The target is a type II toxin-antitoxin system VapC family toxin from Acetobacteraceae.

Target sequence: MTPVVPDASVALAWYVEEPESTRAAQLQSGSVPLMAPTFLQVEVANAMAMHMRRRRPIPLDYPEAALRELRSGGIAWTPDSLLIDSAAAIARRHLHPVHDCLYLALARREEAMLATFDRRLAALAEALAIPLWSPDDVQETP

Starting minibinder sequence: SFRAMLRTMEAFYAELRGFVRAMYREGHSKEDTARFAGFHERKMQVEIQQKIKNRAEVKELLRRLGAEIEKIIAQ

Predicted complex (target, then binder):
């Protein structure tokens, strides 16, 4: 079974209601193996700290609970140090933020699919021939 | 096991009740509080339905625990 690498846009939608939350839930509830750079935890924490309280009202202490669930929810974590050289090369060549390129580096390293709702990252993944996980609206995969 | 699932459901709702009370203390509207609670309840219900389908005692427990959330929101 091909593993999937979720980025922050996908993972945030698991814990804070977003227009894409129904699609993100299909990935989280499936039997697909998930893997991610440990930096994903930082990105989700930042999103919750900086603007989710103002745009999606959540209790002050909920981000800590969400991060505990993310950390222990069965994702296979890859240390960023194993990815950073590859990510930096991608970032330099394509002029893309290096933190986003960690997900591409991992997906390529593990022959995984990328799951993202970020159109720019998705376009870069396609340019690198990294397959994209598509939210499945076929409904026969409950 | 089934008993482990029931304990997980009760722990989830205990934590959710705490967050709903926290939203009240923090001055969030009833509408925002209900939206937060509803999103997380739907997530739990999907997870439970995938593991334990058509169990009447699970549905009744979900109903009782959901009613507790609504009481806190309505206070």

All structures and outcomes here are computed, so they describe how good an interface is predicted to be, with no measurement behind them.

## Candidate 1: E26F

The binder mutation E26F comes out far behind the starting design in the prediction. E26, on helix 1, lies against the target's P59 and L60 and hydrogen bonds to the L60 backbone. Phenylalanine is bulkier and cannot make that bond, which may be why the candidate has no reliable placement on the target. The starting sequence remains the working design.

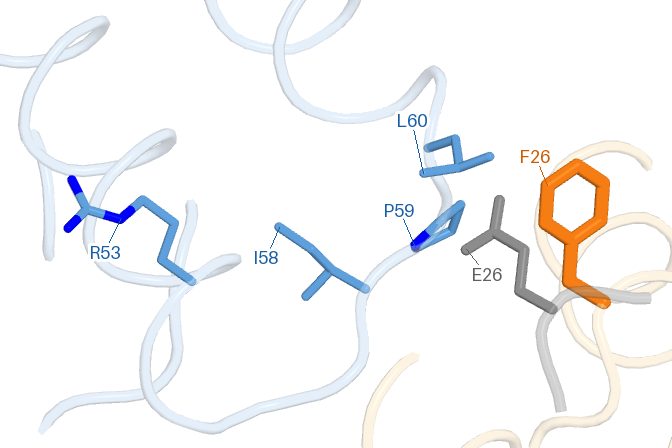
E26F beside the target's R53, I58, P59 and L60, with the old side chain in gray, the new one in orange and target residues in blue. Each close-up shows one of several predicted models, with close polar atoms joined by dashes; the description keeps to bonds found in a majority of the models.

## Candidate 2: T33V

With T33V, on the binder's helix 2, the prediction is about level with the working design. Valine swaps a hydroxyl for a methyl at much the same size, and neither residue keeps in touch with the target. Binder H40 picks up a contact with target Y15, to no evident benefit, and T33 stays.

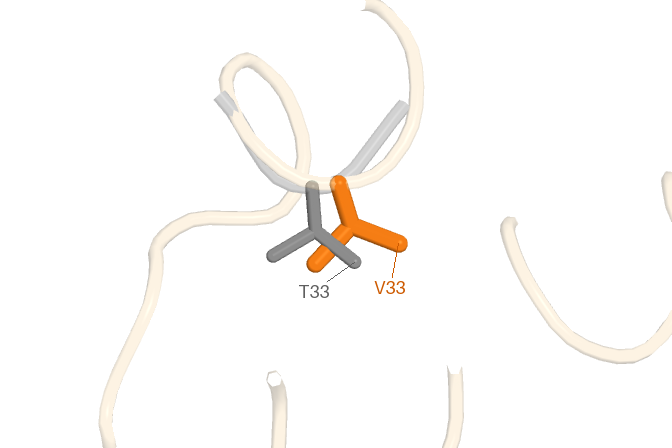
T33V, with no target residue near enough to be drawn.

## Candidate 3: F39M

F39M puts the candidate far behind in the prediction. The binder's F39, on helix 2, rests against the target's W14, Y15, V16, E17 and S21, whereas the methionine version cannot be placed with confidence. Methionine is also hydrophobic, but its flexible chain probably replaces a broad, rigid ring poorly. The mutation is dropped.

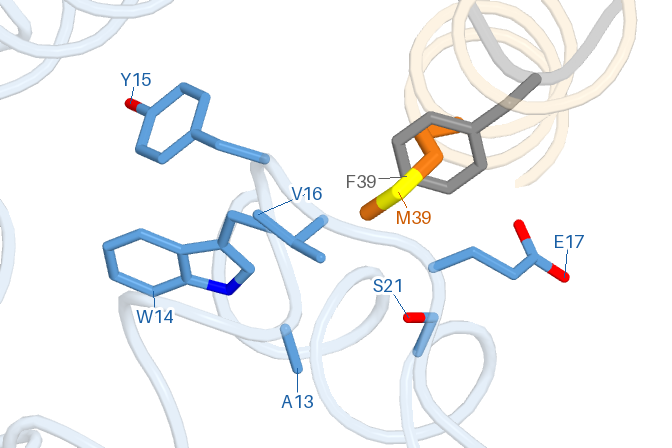
F39M among the target's A13, W14, Y15, V16, E17 and S21.

## Candidate 4: R35V

The prediction for R35V falls far behind the working design. On helix 2, binder R35 forms a salt bridge with target E17 while sitting near the like charge of target R56. Valine removes both attraction and repulsion, and leaves the binding position uncertain. The lost bridge may be responsible, as may valine's weaker preference for helices. R35 is kept.

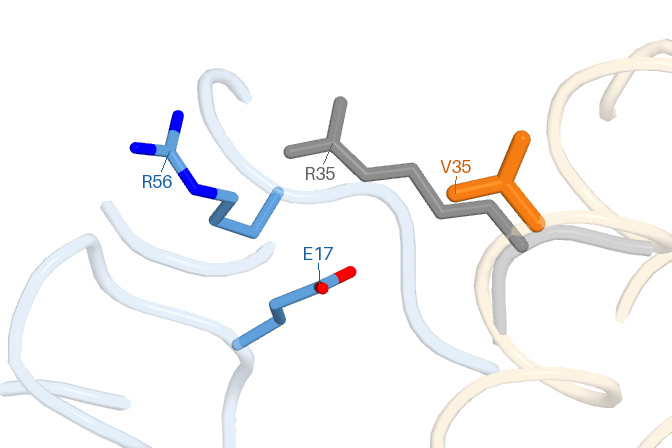
R35V near the target's E17 and R56, with the variant overlaid on the earlier design's pose.

## Candidate 5: D32S and F39Y

Together, D32S and F39Y come out far behind in the prediction. Both are on helix 2, where binder D32 touches target P57 and F39 covers the target's W14 to E17. Serine shortens the first side chain and tyrosine adds a hydroxyl to the second. No dependable complex emerges, and this candidate cannot divide the loss between the mutations. Neither is adopted.

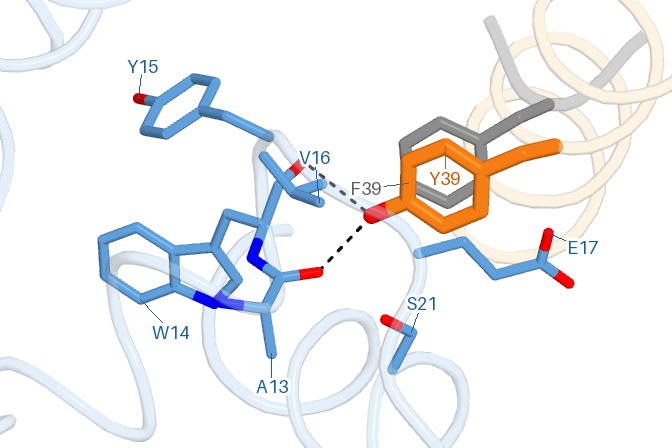
F39Y with the target's A13, W14, Y15, V16, E17 and S21.

## Candidate 6: E15K and E26I

The helix 1 pair E15K and E26I lands far behind in the prediction. Binder E15 forms a salt bridge with target R68, which lysine would be expected to repel. Isoleucine at 26 cannot supply the side-chain hydrogen bond to the target's L60 backbone. Either change could account for the failure to settle on a pose, and both glutamates stay.

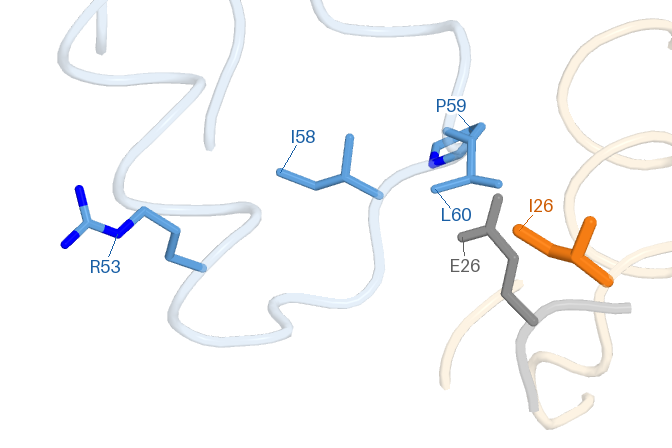
E26I next to the target's R53, I58, P59 and L60.

## Candidate 7: E26L and F36I

Combining E26L with F36I leaves the candidate far behind in the prediction, with no trustworthy pose. Leucine is another nonpolar substitute that gives up the bond to target L60. On helix 2, binder F36 nestles against the target's I58, P59 and Y62, a hydrophobic patch that the smaller isoleucine may cover less well. The effects cannot be separated, and the working design is unchanged.

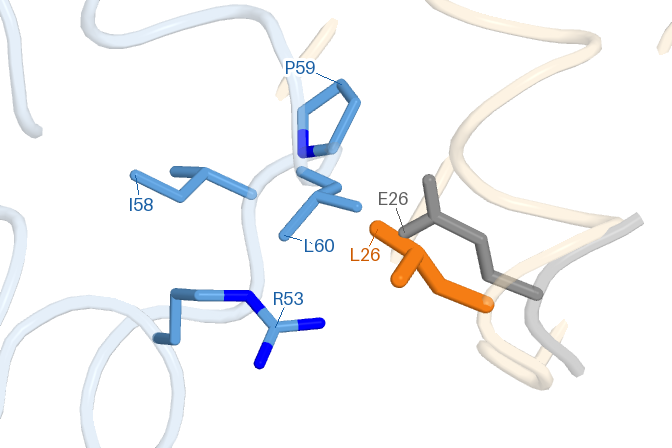
E26L by the target's R53, I58, P59 and L60, with the variant superimposed on the earlier design's pose.

## Candidate 8: F39Y

On its own, F39Y comes out behind in the prediction. The ring that met the target's W14 to E17 and S21 is still there, yet the binder's placement becomes unreliable, suggesting that the site has little room for a hydroxyl or no partner for it. The setback is smaller than in candidate 5, so D32S may have added a cost there. F39 is retained.

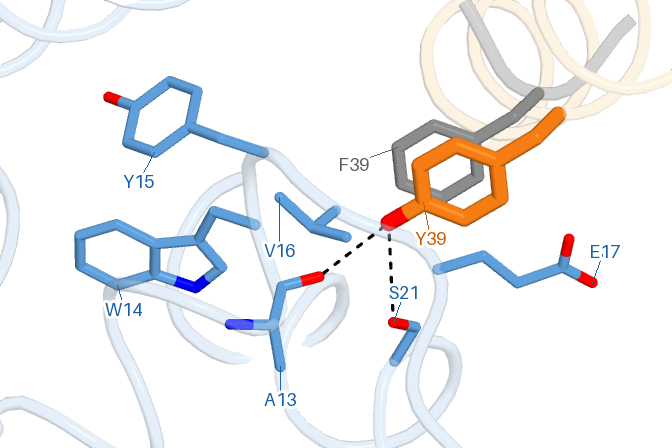
F39Y against the target's A13, W14, Y15, V16, E17 and S21.

## Candidate 9: M23F

M23F finishes behind the working design in the prediction. Binder M23, on helix 1, leans on the target's P57 and P59, while the phenylalanine version finds no convincing pose. Methionine can bend around those prolines, and a stiff, wider ring probably fits less easily. M23 stays.

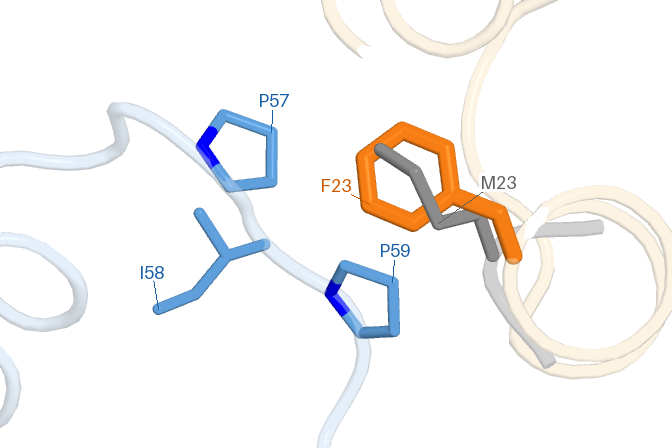
M23F facing the target's P57, I58 and P59.

## Candidate 10: E15Q and F39T

With E15Q and F39T, the candidate comes out far behind in the prediction and its pose is uncertain. Glutamine removes the charge that pairs binder position 15 with target R68. Threonine, small and polar, would leave much of the target's W14 to E17 stretch uncovered. The earlier results at 39 make F39T a likely contributor, though it is not isolated here. Both mutations are discarded.

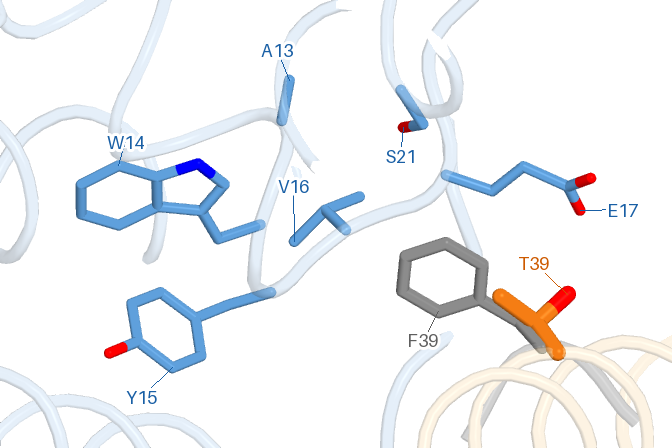
F39T near the target's A13, W14, Y15, V16, E17 and S21, with the variant set onto the earlier design's pose.

## Candidate 11: E47K

E47K comes out ahead in the prediction. Binder E47, on helix 2, has no lasting contact with the target, but lysine lies along target Q28 and forms a salt bridge with target E69. A positive charge plausibly suits the neighbourhood of that glutamate better than a negative one. Elsewhere, binder R35 no longer sits close to target R56, and binder Q50 loses its hydrogen bond to target S29. E47K enters the working design.

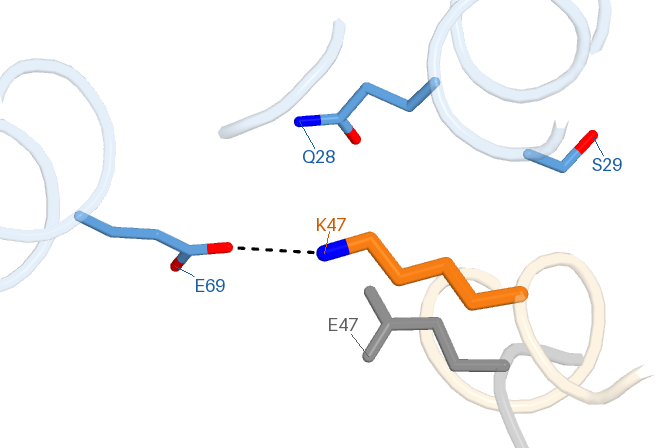
E47K with the target's Q28, S29 and E69.

## Candidate 12: R42M and K53P

The pair R42M and K53P moves the candidate ahead in the prediction. On helix 2, binder position 42 trades a salt bridge with target E17 for methionine contacts with target S21 and T22. Binder position 53 stays clear of the target before and after, though proline may stiffen its loop.

Binder Q50 now rests on target S29 and hydrogen bonds to it and to the target's Q26 backbone. Meanwhile, binder F19 loses touch with target D61, as binder K47 does with target Q28. Neither mutation can be credited alone, and both are carried forward.

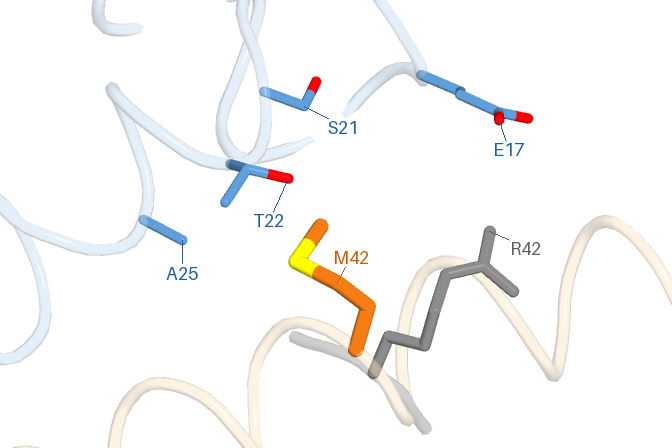
R42M beside the target's E17, S21, T22 and A25.

## Candidate 13: F39L

Made on the updated working design, F39L comes out far behind in the prediction. Binder F39 still spans the target's W14 to E17 and S21, and with leucine the complex can no longer be modelled reliably. As with methionine, hydrophobicity alone seems insufficient without the flat ring. F39 remains.

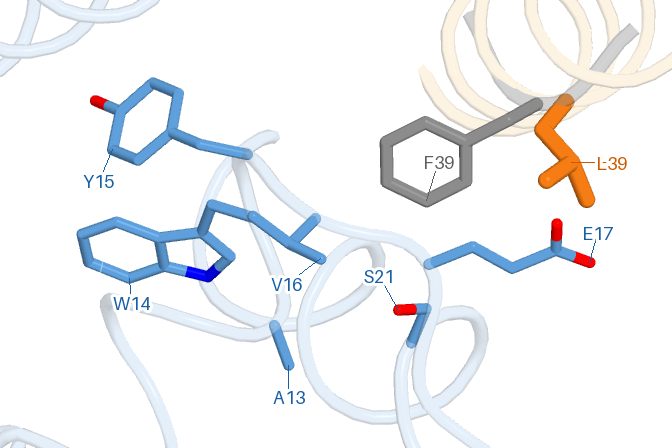
F39L among the target's A13, W14, Y15, V16, E17 and S21, with the variant overlaid on the earlier design's pose.

## Candidate 14: H40Y and Q50L

H40Y and Q50L, both on helix 2, leave the candidate behind in the prediction. Tyrosine at binder position 40 touches target Y62, as histidine does. Leucine at 50 keeps contact with the target's Q26 and S29 and reaches its V138, but gives up glutamine's hydrogen bonds to S29 and the backbone of Q26 and G30.

Binder M23 gains target I58 and binder K47 regains target Q28, while binder F39 slips off target W14. The missing hydrogen bonds are a plausible cause, although H40Y may contribute. Neither mutation is kept.

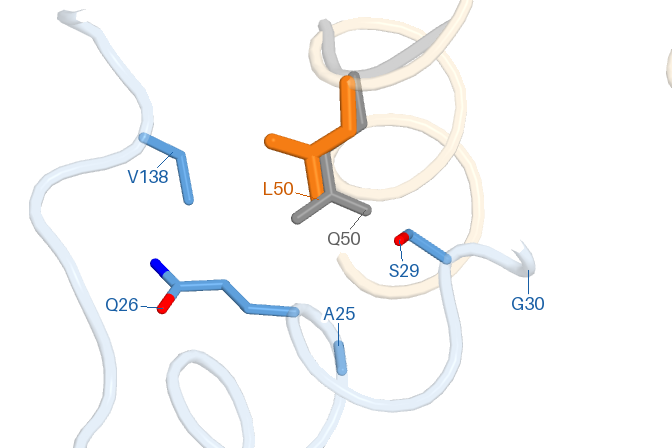
Q50L with the target's A25, Q26, S29, G30 and V138.

## Candidate 15: F19L and E26Q

The prediction puts F19L with E26Q behind the working design. On helix 1, binder F19 lies against the target's P59, Y62 and A65, and the smaller leucine no longer reaches A65. Glutamine at 26 preserves the contact and backbone hydrogen bond with target L60 but loses target P59. Unlike the candidates with a nonpolar residue at 26, this one holds a pose, consistent with that bond mattering. Thinner packing at either position could explain the decline, and both mutations are dropped.

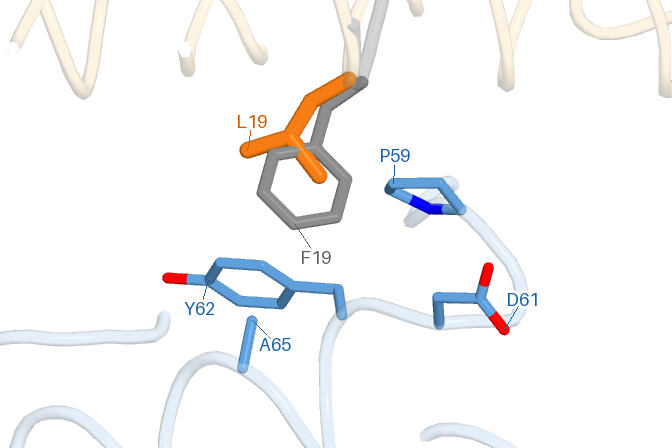
F19L near the target's P59, D61, Y62 and A65.

## Candidate 16: V58A

V58A, on the binder's helix 3, comes out ahead in the prediction. Neither valine nor alanine engages the target, and the only contact change is the loss of the hydrogen bond between binder Q50 and target S29, so the contacts do not explain the gain. Alanine's greater preference for helices may help the binder's own fold. V58A joins the working design.

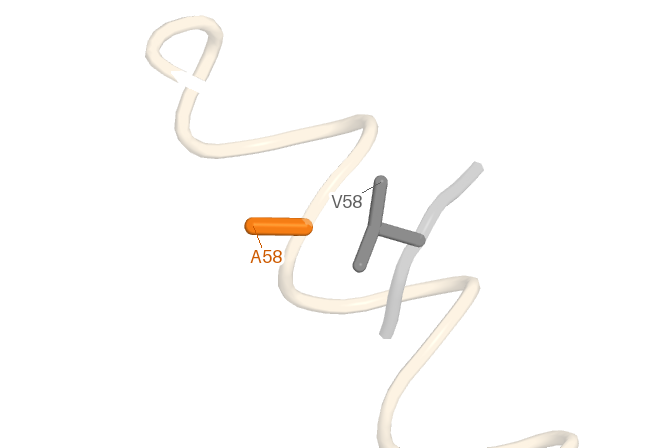
V58A, with the old binder overlaid on the new pose and no target residue close enough to be drawn.

## The resulting design

Candidate 16 is the best design overall, carrying R42M, E47K, K53P and V58A. It comes out far ahead of the start in the prediction, and its interface is modelled with confidence.

Final sequence: SFRAMLRTMEAFYAELRGFVRAMYREGHSKEDTARFAGFHEMKMQVKIQQKIPNRAEAKELLRRLGAEIEKIIAQ

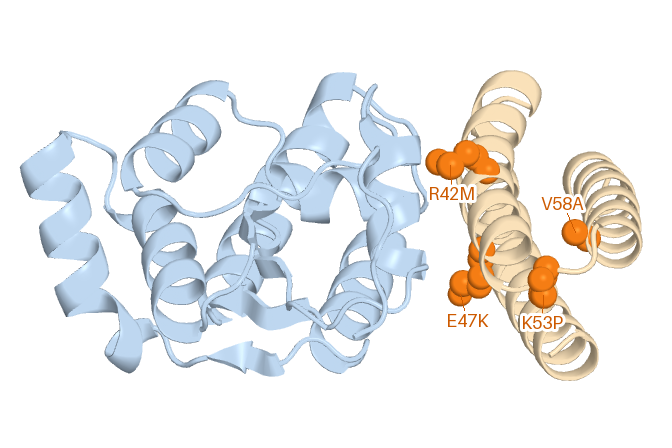
The whole final complex, with the target in pale blue, the binder in pale orange and side chains that differ from the start as orange spheres.

## What the predictions favor

The predictions most clearly favor phenylalanine at binder position 39, against the target's W14 to E17. Methionine, leucine and tyrosine each fall behind there. Around the target's P57 to A65, the favored design presents aromatic F19 and F36, flexible M23, and E26 bonding to the L60 backbone. Binder H28 and D32 meet target P57, and binder H40 hydrogen bonds to target Y62. A ring at 23 is disfavored, as are nonpolar residues at 26 and smaller ones at 19 or 36, though of these only M23F and E26F are tested singly.

Along helix 2, binder K43 bonds to the target's W14 backbone, M42 covers target S21 and T22, and V46 meets target A25 and Q26. Position 50 appears to need a polar side chain such as glutamine, which bonds to the backbone of target Q26 and G30. Lysine is favored over glutamate at 47 and arginine over valine at 35, although neither salt bridge persists in the final model. Away from the interface, the predictions favor alanine at 58 and accept proline at 53. Above all, they argue against trading a fitted ring or a backbone hydrogen bond for general hydrophobicity.